Engineer: The target is a cyclic nucleotide-binding domain-containing protein from an unclassified Mesorhizobium, possibly just one domain of it: MAFGGANDRNDLPRLARIDPPLFDLLFSGCKVERYAAGQHLFVQEDPADRIYGVMSGTVEISIYSPGGQKLVANIELSRSLVGEIGALDGRPRTATAICLTDCDLASVSRTQLFDRIEKIHLWHAP

The starting design is a 92-residue minibinder: EKLRYGDPNLSLLEFLLIRLFVVRVAEKFAGSLPNVRVRYIEDGEEKSVPARDLFGVDGSPIPAGAEVEKEDILEYLKEENPELYERAKRLI

Backbone model:
């Protein structure tokens, strides 16, 4: 199995995505901000204090080797999360996130993430 | 109890914890993973790296249908992130 490049194809394994209603609830009422193509959301090793939701556009997830060589690890499309791992456990960003296109992104802080997780749990139960 | 990645009935926290667990555990045990390679284009050339070198970064691929034991997630958190453990224990 291989991932790579700027283009994902339909013949690559499909990654599980957050259920659309949960994505909408997580970012409900959040300000949507416009980011320009080429703009960084965060850089590898930054403190991880926010999680982002891609409303439109594409975001590149890359890591840099000690010699400065770039490896594109993933391309995140609309309705994808960005930066969730470090925001959840409080560890530094393990990758750099850059808008490949103009993007509309919502975001929540780590504190808001946990508040919303608890509220969604209480209100989403059948 | 097993949680299956991609199950539409997962709660938000369950979804996030599966991703966290797989990424962090895979990072910890990188030598135990299948020798799968990821391909990309750099400077017009195709490049390839083992997938195990990518685990531990945000956005790392996790196949749909992956299953994890809820107890294994909780055991990991109890050792590695007690604060998150206490939250997760109450909510999953």
């Amino acid at each position: 199995m291989a991932f790579g490049g700027a283009n994902d194809r339909n013949d690559l394994p499909r990654l599980a995505r957050i259920d659309p209603p949960l994505f909408d609830l997580l970012f409900s009422g959040c300000k949507v901000e416009r980011y320009a193509a080429g703009q960084h959301l965060f850089v590898q090793e930054d403190p991880a204090d926010r999680i982002y939701g891609v409303m439109s556009g594409t975001v590149e997830i890359s890591i840099y080797s000690p010699g400065g060589q770039k490896l594109v690890a993933n391309i995140e499309l609309s309705r994808s999360l960005v930066g969730e791992i470090g925001a959840l456990d409080g560890r530094p960003r393990t990758a750099t996130a850059i808008c490949l296109t103009d993007c509309d992104l919502a975001s929540v802080s780590r504190t808001q993430l946990f508040d919303r997780i608890e509220k969604i749990h209480l209100w989403h139960a059948p | 109890e097993k949680l299956r990645y991609g199950d539409p009935n997962l709660s938000l926290l369950e979804f996030l914890l599966i991703r966290l667990f797989v990424v962090r555990v895979a990072e910890k045990f990188a030598g135990s993973l299948p020798n799968v390679r990821v391909r990309y284009i750099e400077d017009g050339e195709e490049k390839s790296v083992p997938a195990r070198d990518l685990f531990g970064v945000d956005g790392s691929p996790i196949p749909a249908g992956a299953e994890v034991e809820k107890e294994d997630i909780l055991e990991y958190l109890k050792e590695e992130n007690p604060e998150l453990y206490e939250r997760a224990k109450r909510l999953i």

How does it sit?

Analyst: None of these binders has been made or assayed, so every structure and outcome here is a prediction. The binder's first helix lays L12, L13, F15, L16 and L20 against a largely hydrophobic target surface that includes I18, L88 and I117. Binder R19 and R24 form salt bridges with target E84 and D89. The binder's third helix meets target F114, E118 and H121, its Y5 hydrogen-bonds to the backbone of target A16, and its loop around G56 reaches target I63, N74 and T94.

Engineer: What does R87F do?

Analyst: Binder R87, in the third helix, rests against target F114. The mutation is predicted to stabilize the complex, and this candidate becomes the working design. Phenylalanine keeps that contact and adds target I117, so the ring probably suits this hydrophobic patch better than a charged side chain.

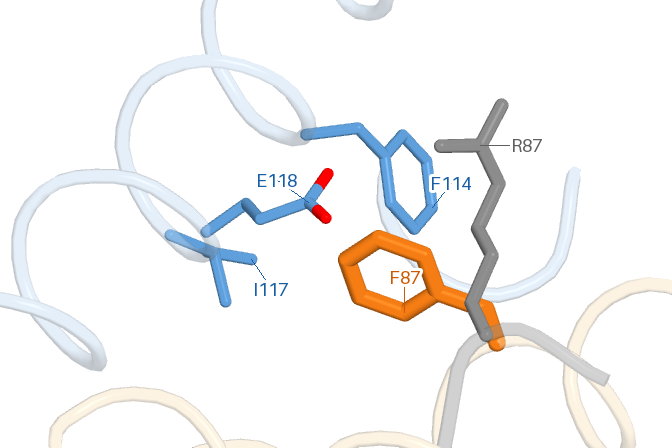
R87F, with the old side chain in gray, the new one in orange, and target F114, I117 and E118 in blue. Dashes in these pictures mark polar contacts in a single prediction; the text counts only contacts that most of the models share.

Engineer: And L20K with E27Y?

Analyst: Both are in the first helix, where L20 touches target L88 and D89 and E27 has no steady partner. Together they are predicted to destabilize the complex. K20 forms a salt bridge with target D89 and Y27 reaches target I63, but the pose shifts and binder V23 loses target I85. Disturbed packing may outweigh the gains, though neither mutation can be blamed alone.

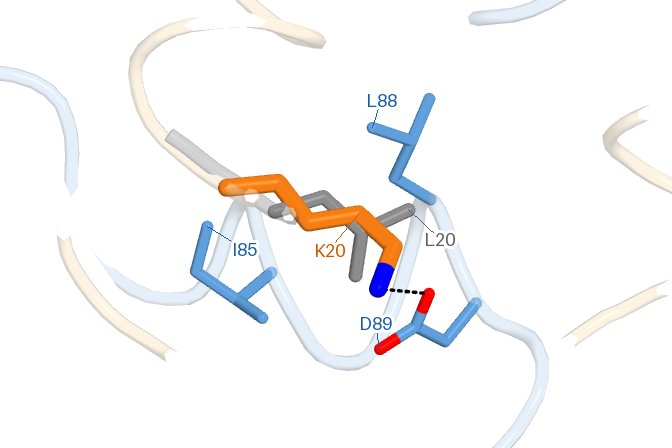
L20K beside target I85, L88 and D89.

Engineer: What about P61N?

Analyst: This loop proline contacts the target's L12 in the working design. Replacing it is predicted to stabilize the complex greatly, so P61N is carried forward. Asparagine only grazes target L15, A73 and N74, but the pose shifts and binder R19 gains a hydrogen bond to the backbone of target A16. Removing proline's backbone constraint may let the binder settle more favorably.

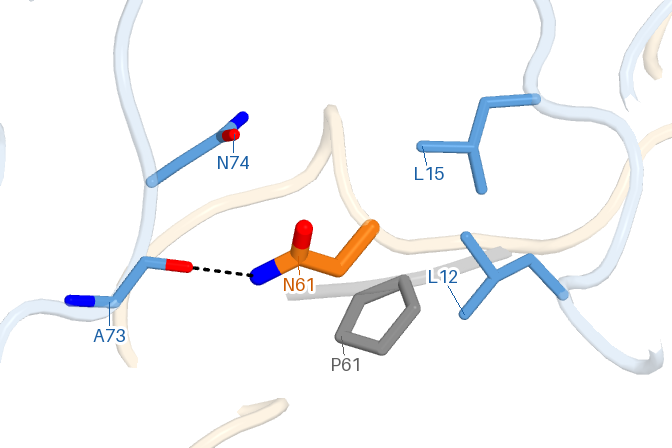
P61N with target L12, L15, A73 and N74.

Engineer: How does Y5L fare?

Analyst: Y5, on the first strand, lies against target A16 and hydrogen-bonds to its backbone. Leucine is predicted to destabilize the complex. It still touches A16, but has no hydroxyl to supply that bond, which is the likely cost. Binder R19 also loses its bond to A16.

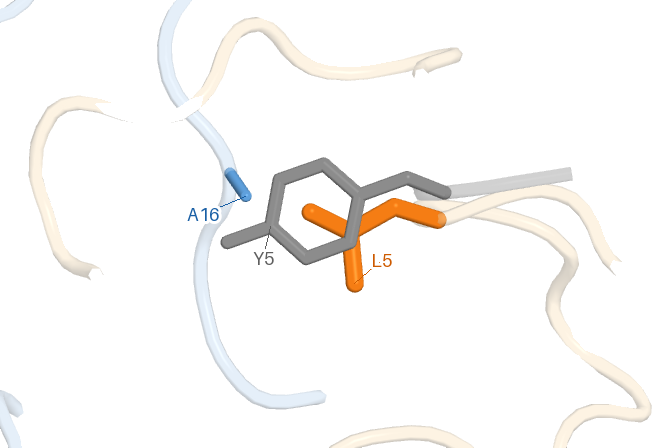
Y5L next to target A16.

Engineer: And next door, G6E?

Analyst: That loop glycine just brushes target A16. The prediction is a strongly destabilized complex. Glutamate gains a salt bridge with target R14, but binder Y5 and R19 both lose their hydrogen bonds to target A16. Glycine's small size or flexibility may be what permits them.

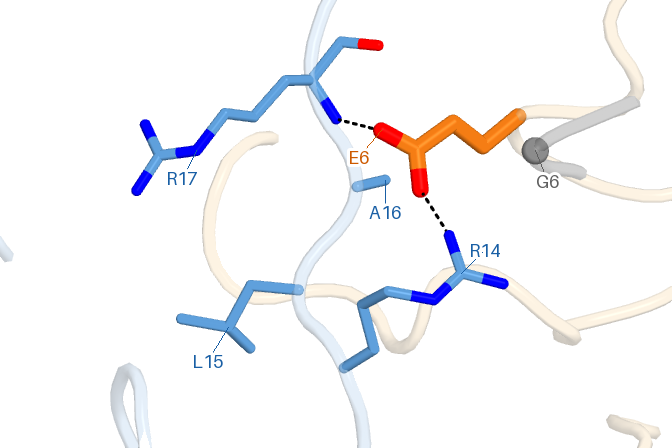
G6E alongside target R14, L15, A16 and R17.

Engineer: What happens with L13I plus A66I?

Analyst: L13, in the first helix, touches target I117, while A66, on the fourth strand, has no steady target contact. The pair is predicted to stabilize the complex, and both join the working design. Neither position changes partners, although binder F55 now meets target I63 and S65. The local contacts don't explain the gain, and the two contributions can't be separated.

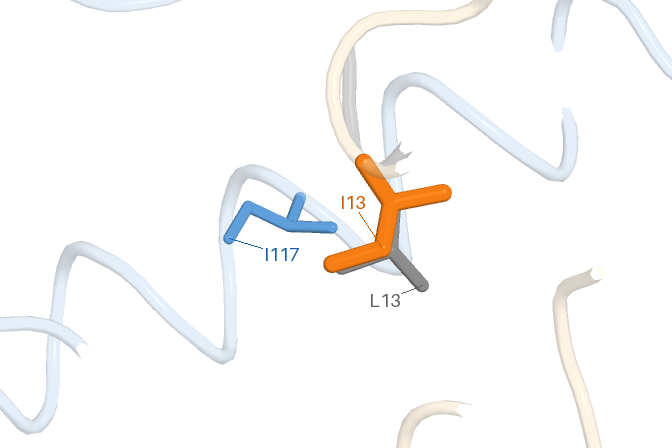
L13I beside target I117.

Engineer: What does P63M change?

Analyst: Binder P63 sits in a loop against target F3 and P13. Methionine is predicted to destabilize the complex sharply. It contacts target R14 instead, and binder R19 loses its bond to target A16. This proline may hold the loop in a useful shape.

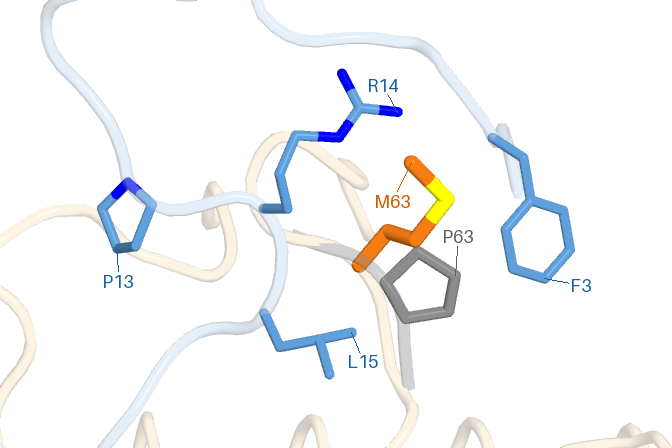
P63M with target F3, P13, R14 and L15.

Engineer: And D53K?

Analyst: D53, a loop residue, makes only glancing contact with target M1. The charge reversal is predicted to destabilize the complex. Lysine finds no steady partner, and binder F55 loses target I63 and S65, which suggests an indirect effect through the loop.

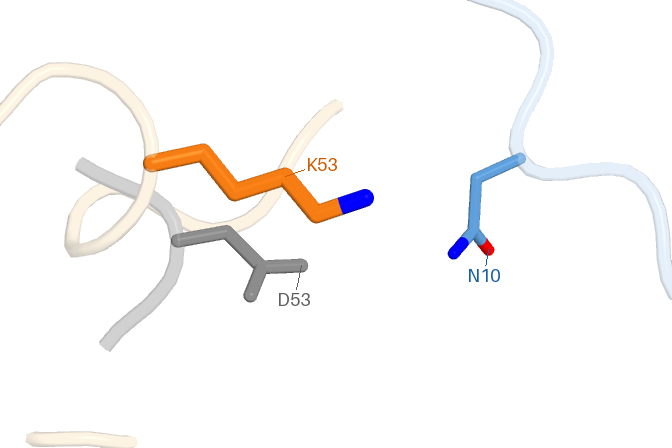
D53K near target N10, with the old binder laid onto the new pose.

Engineer: Back at position 87, what about F87K?

Analyst: The ring lies against target F114 and I117. This candidate is predicted to destabilize the complex, so F87 stays. The pose shifts, and lysine, like the original arginine, touches F114 without I117. That supports a preference for a hydrophobic group spanning both.

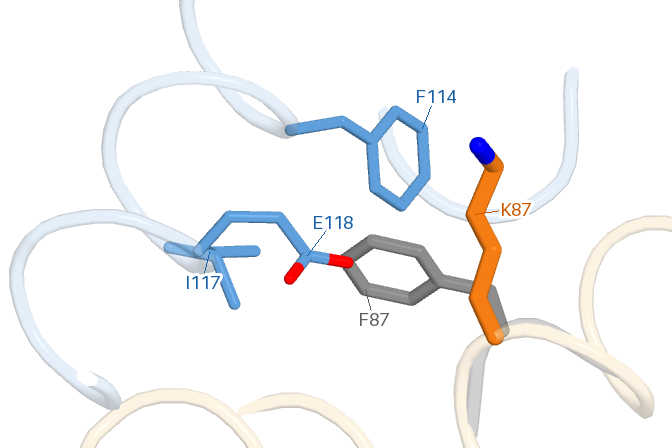
F87K with target F114, I117 and E118.

Engineer: How about L12Q together with L91M?

Analyst: Binder L12, in the first helix, nestles among target I18, L22 and I117, and L91, in the third, touches target H121. A large destabilization of the complex is predicted. Q12 keeps target L22 and reaches I120 but loses I18 and I117, while M91 adds target I117. A polar amide in a hydrophobic patch is a plausible cause, though this candidate doesn't isolate it.

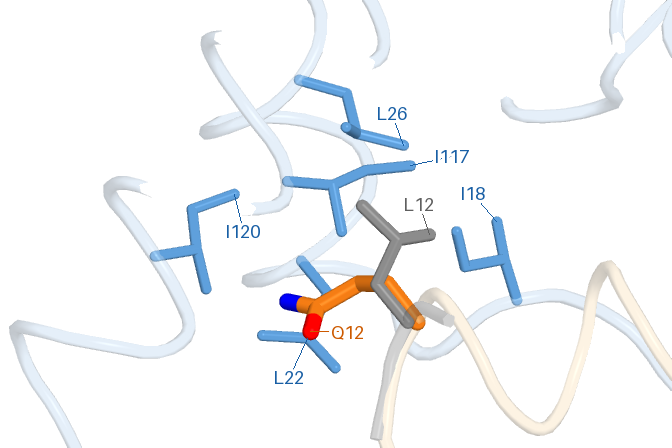
L12Q among target I18, L22, L26, I117 and I120.

Engineer: And G56K with L91F?

Analyst: Loop residue G56 skims target I63, L71 and A73, and L91 rests on target H121. The predicted stability of the complex is essentially unchanged, and the working design stays as it is. K56 contacts target I63 and S65 while binder F55 loses them, and F91 adds target E118. Gains and losses may cancel.

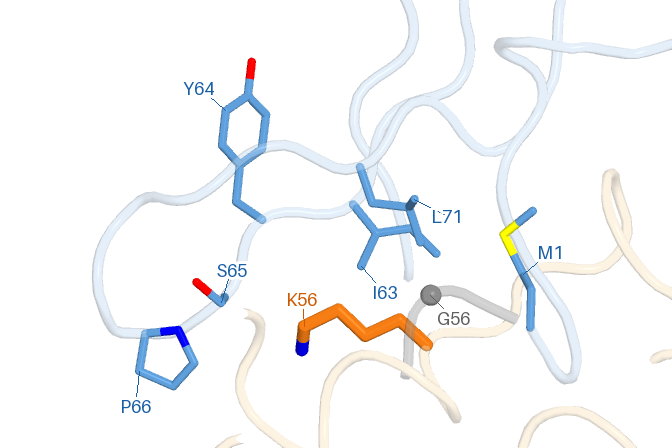
G56K with target I63, Y64, S65 and L71.

Engineer: What does Y5F do?

Analyst: Tyrosine offers target A16 both packing and a hydrogen bond to its backbone. Removing the hydroxyl is predicted to destabilize the complex severely. Like leucine, phenylalanine keeps the packing without the bond, pointing to the hydroxyl as the important feature. The contacts don't clearly explain why this penalty is larger.

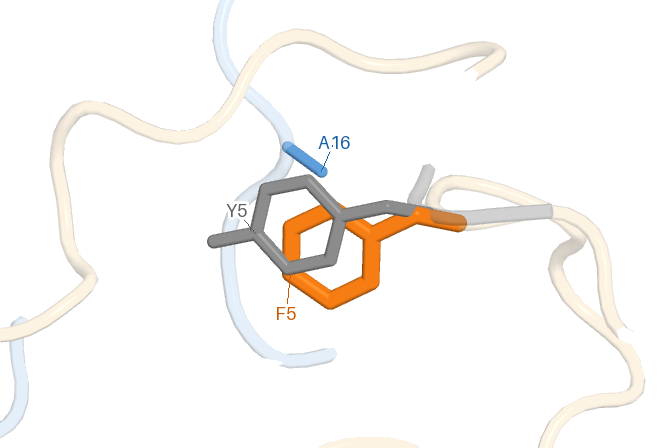
Y5F next to target A16.

Engineer: And the opposite swap, F15Y?

Analyst: F15, in the first helix, lies against target R17 and I18. Tyrosine is predicted to destabilize the complex greatly. It keeps both contacts and hydrogen-bonds to the backbone of I18, but binder Y5 and R19 lose their bonds to target A16. Accommodating the hydroxyl may disrupt that neighboring network.

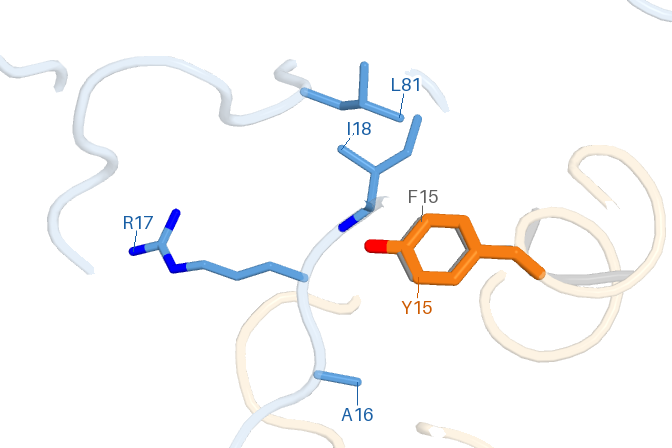
F15Y with target A16, R17, I18 and L81.

Engineer: What about L16W and L54F?

Analyst: L16, in the first helix, touches target E84 and I117, and loop residue L54 touches target F3. The complex is predicted to be heavily destabilized. W16 reaches further, to target L26, I51, L81, L88 and L113, while F54 only grazes target F3 and L71. Binder R19 also loses its packing against target E84. The added bulk may displace useful contacts, but either mutation could be responsible.

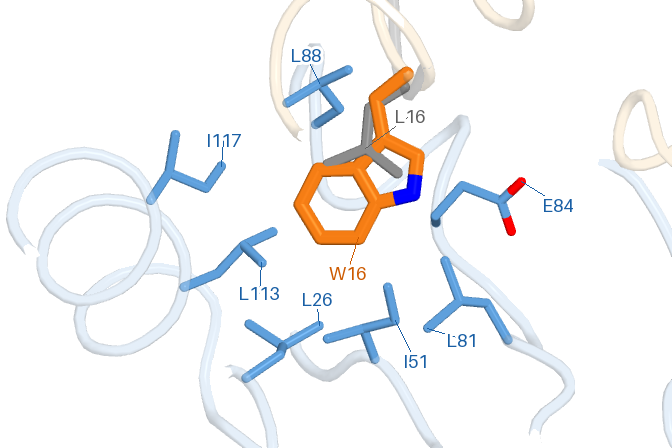
L16W among target L26, I51, L81, E84, L88, L113 and I117.

Engineer: How does L20R compare?

Analyst: Binder L20 lies against target L88 and D89. Arginine is predicted to destabilize the complex. It forms a salt bridge with D89 but sits near the positive target R91, which loses its salt bridge with binder E27. As the candidate containing L20K also hinted, leucine seems to suit this spot better than a positive charge.

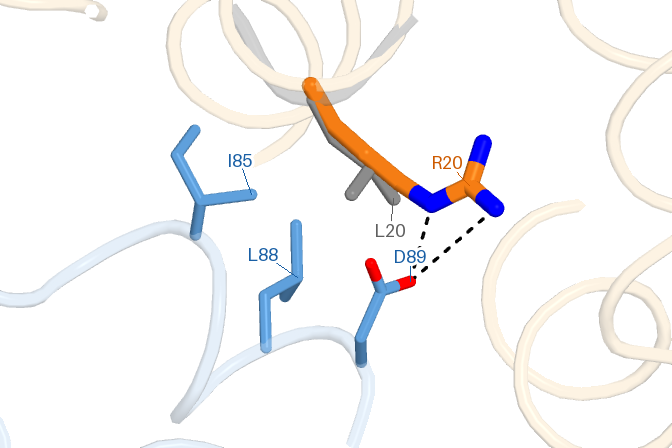
L20R beside target I85, L88 and D89.

Engineer: And L10W with R19K?

Analyst: Loop residue L10 lightly touches target L22. R19, in the first helix, pairs with target E84 and hydrogen-bonds to the backbone of target A16. This candidate is predicted to destabilize the complex strongly. The pose shifts, W10 moves against target A16, and K19 keeps the salt bridge, but neither K19 nor binder Y5 bonds to A16. Lysine's shorter reach or crowding by tryptophan could account for that.

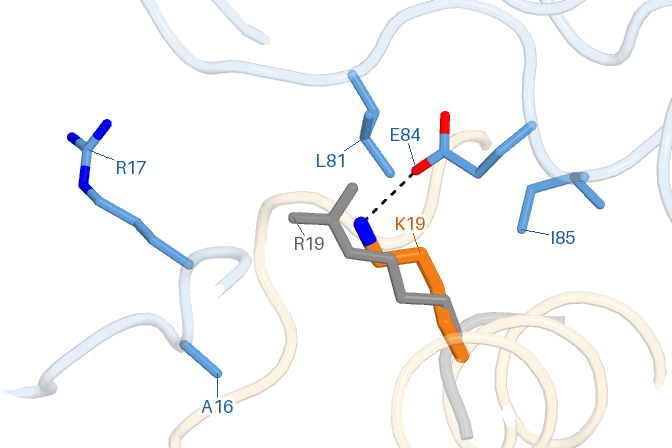
R19K with target A16, R17, L81, E84 and I85.

Engineer: Which design comes out best overall?

Analyst: The one carrying L13I, P61N, A66I and R87F, which is predicted to form a far more stable complex than the starting design, with a confidently modelled interface: EKLRYGDPNLSLIEFLLIRLFVVRVAEKFAGSLPNVRVRYIEDGEEKSVPARDLFGVDGSNIPAGIEVEKEDILEYLKEENPELYEFAKRLI

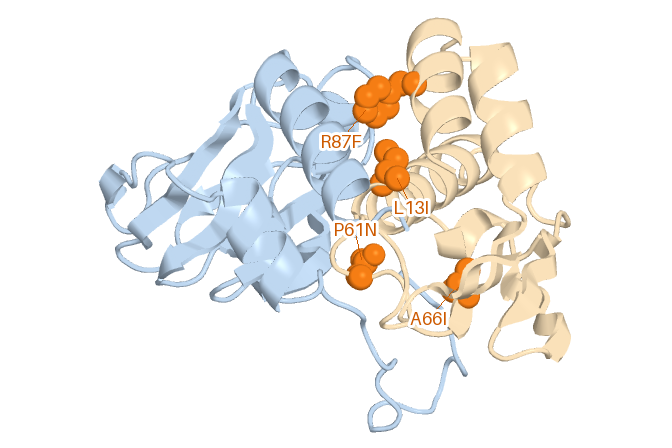
The final complex, with the target in pale blue, the binder in pale orange, and side chains that differ from the start as orange spheres.

Engineer: So what does this target want from a binder?

Analyst: The predictions favor a hydrophobic face on the binder's first helix, with leucines at 12, 16 and 20 and phenylalanine at 15, plus F87 across target F114 and I117. They favor binder Y5 and R19 as hydrogen-bond donors to the backbone of target A16, with R19 also pairing with target E84. In the binder's loops they prefer glycine at 6, aspartate at 53, asparagine at 61 and proline at 63. Isoleucines at 13 and 66 are supported only as a pair.

They argue against positive charges at binder positions 20, 53 and 87 and, less certainly, against a polar residue at 12 or extra bulk at 16. They also disfavor gaining a salt bridge or hydrogen bond at the expense of the bonds to target A16.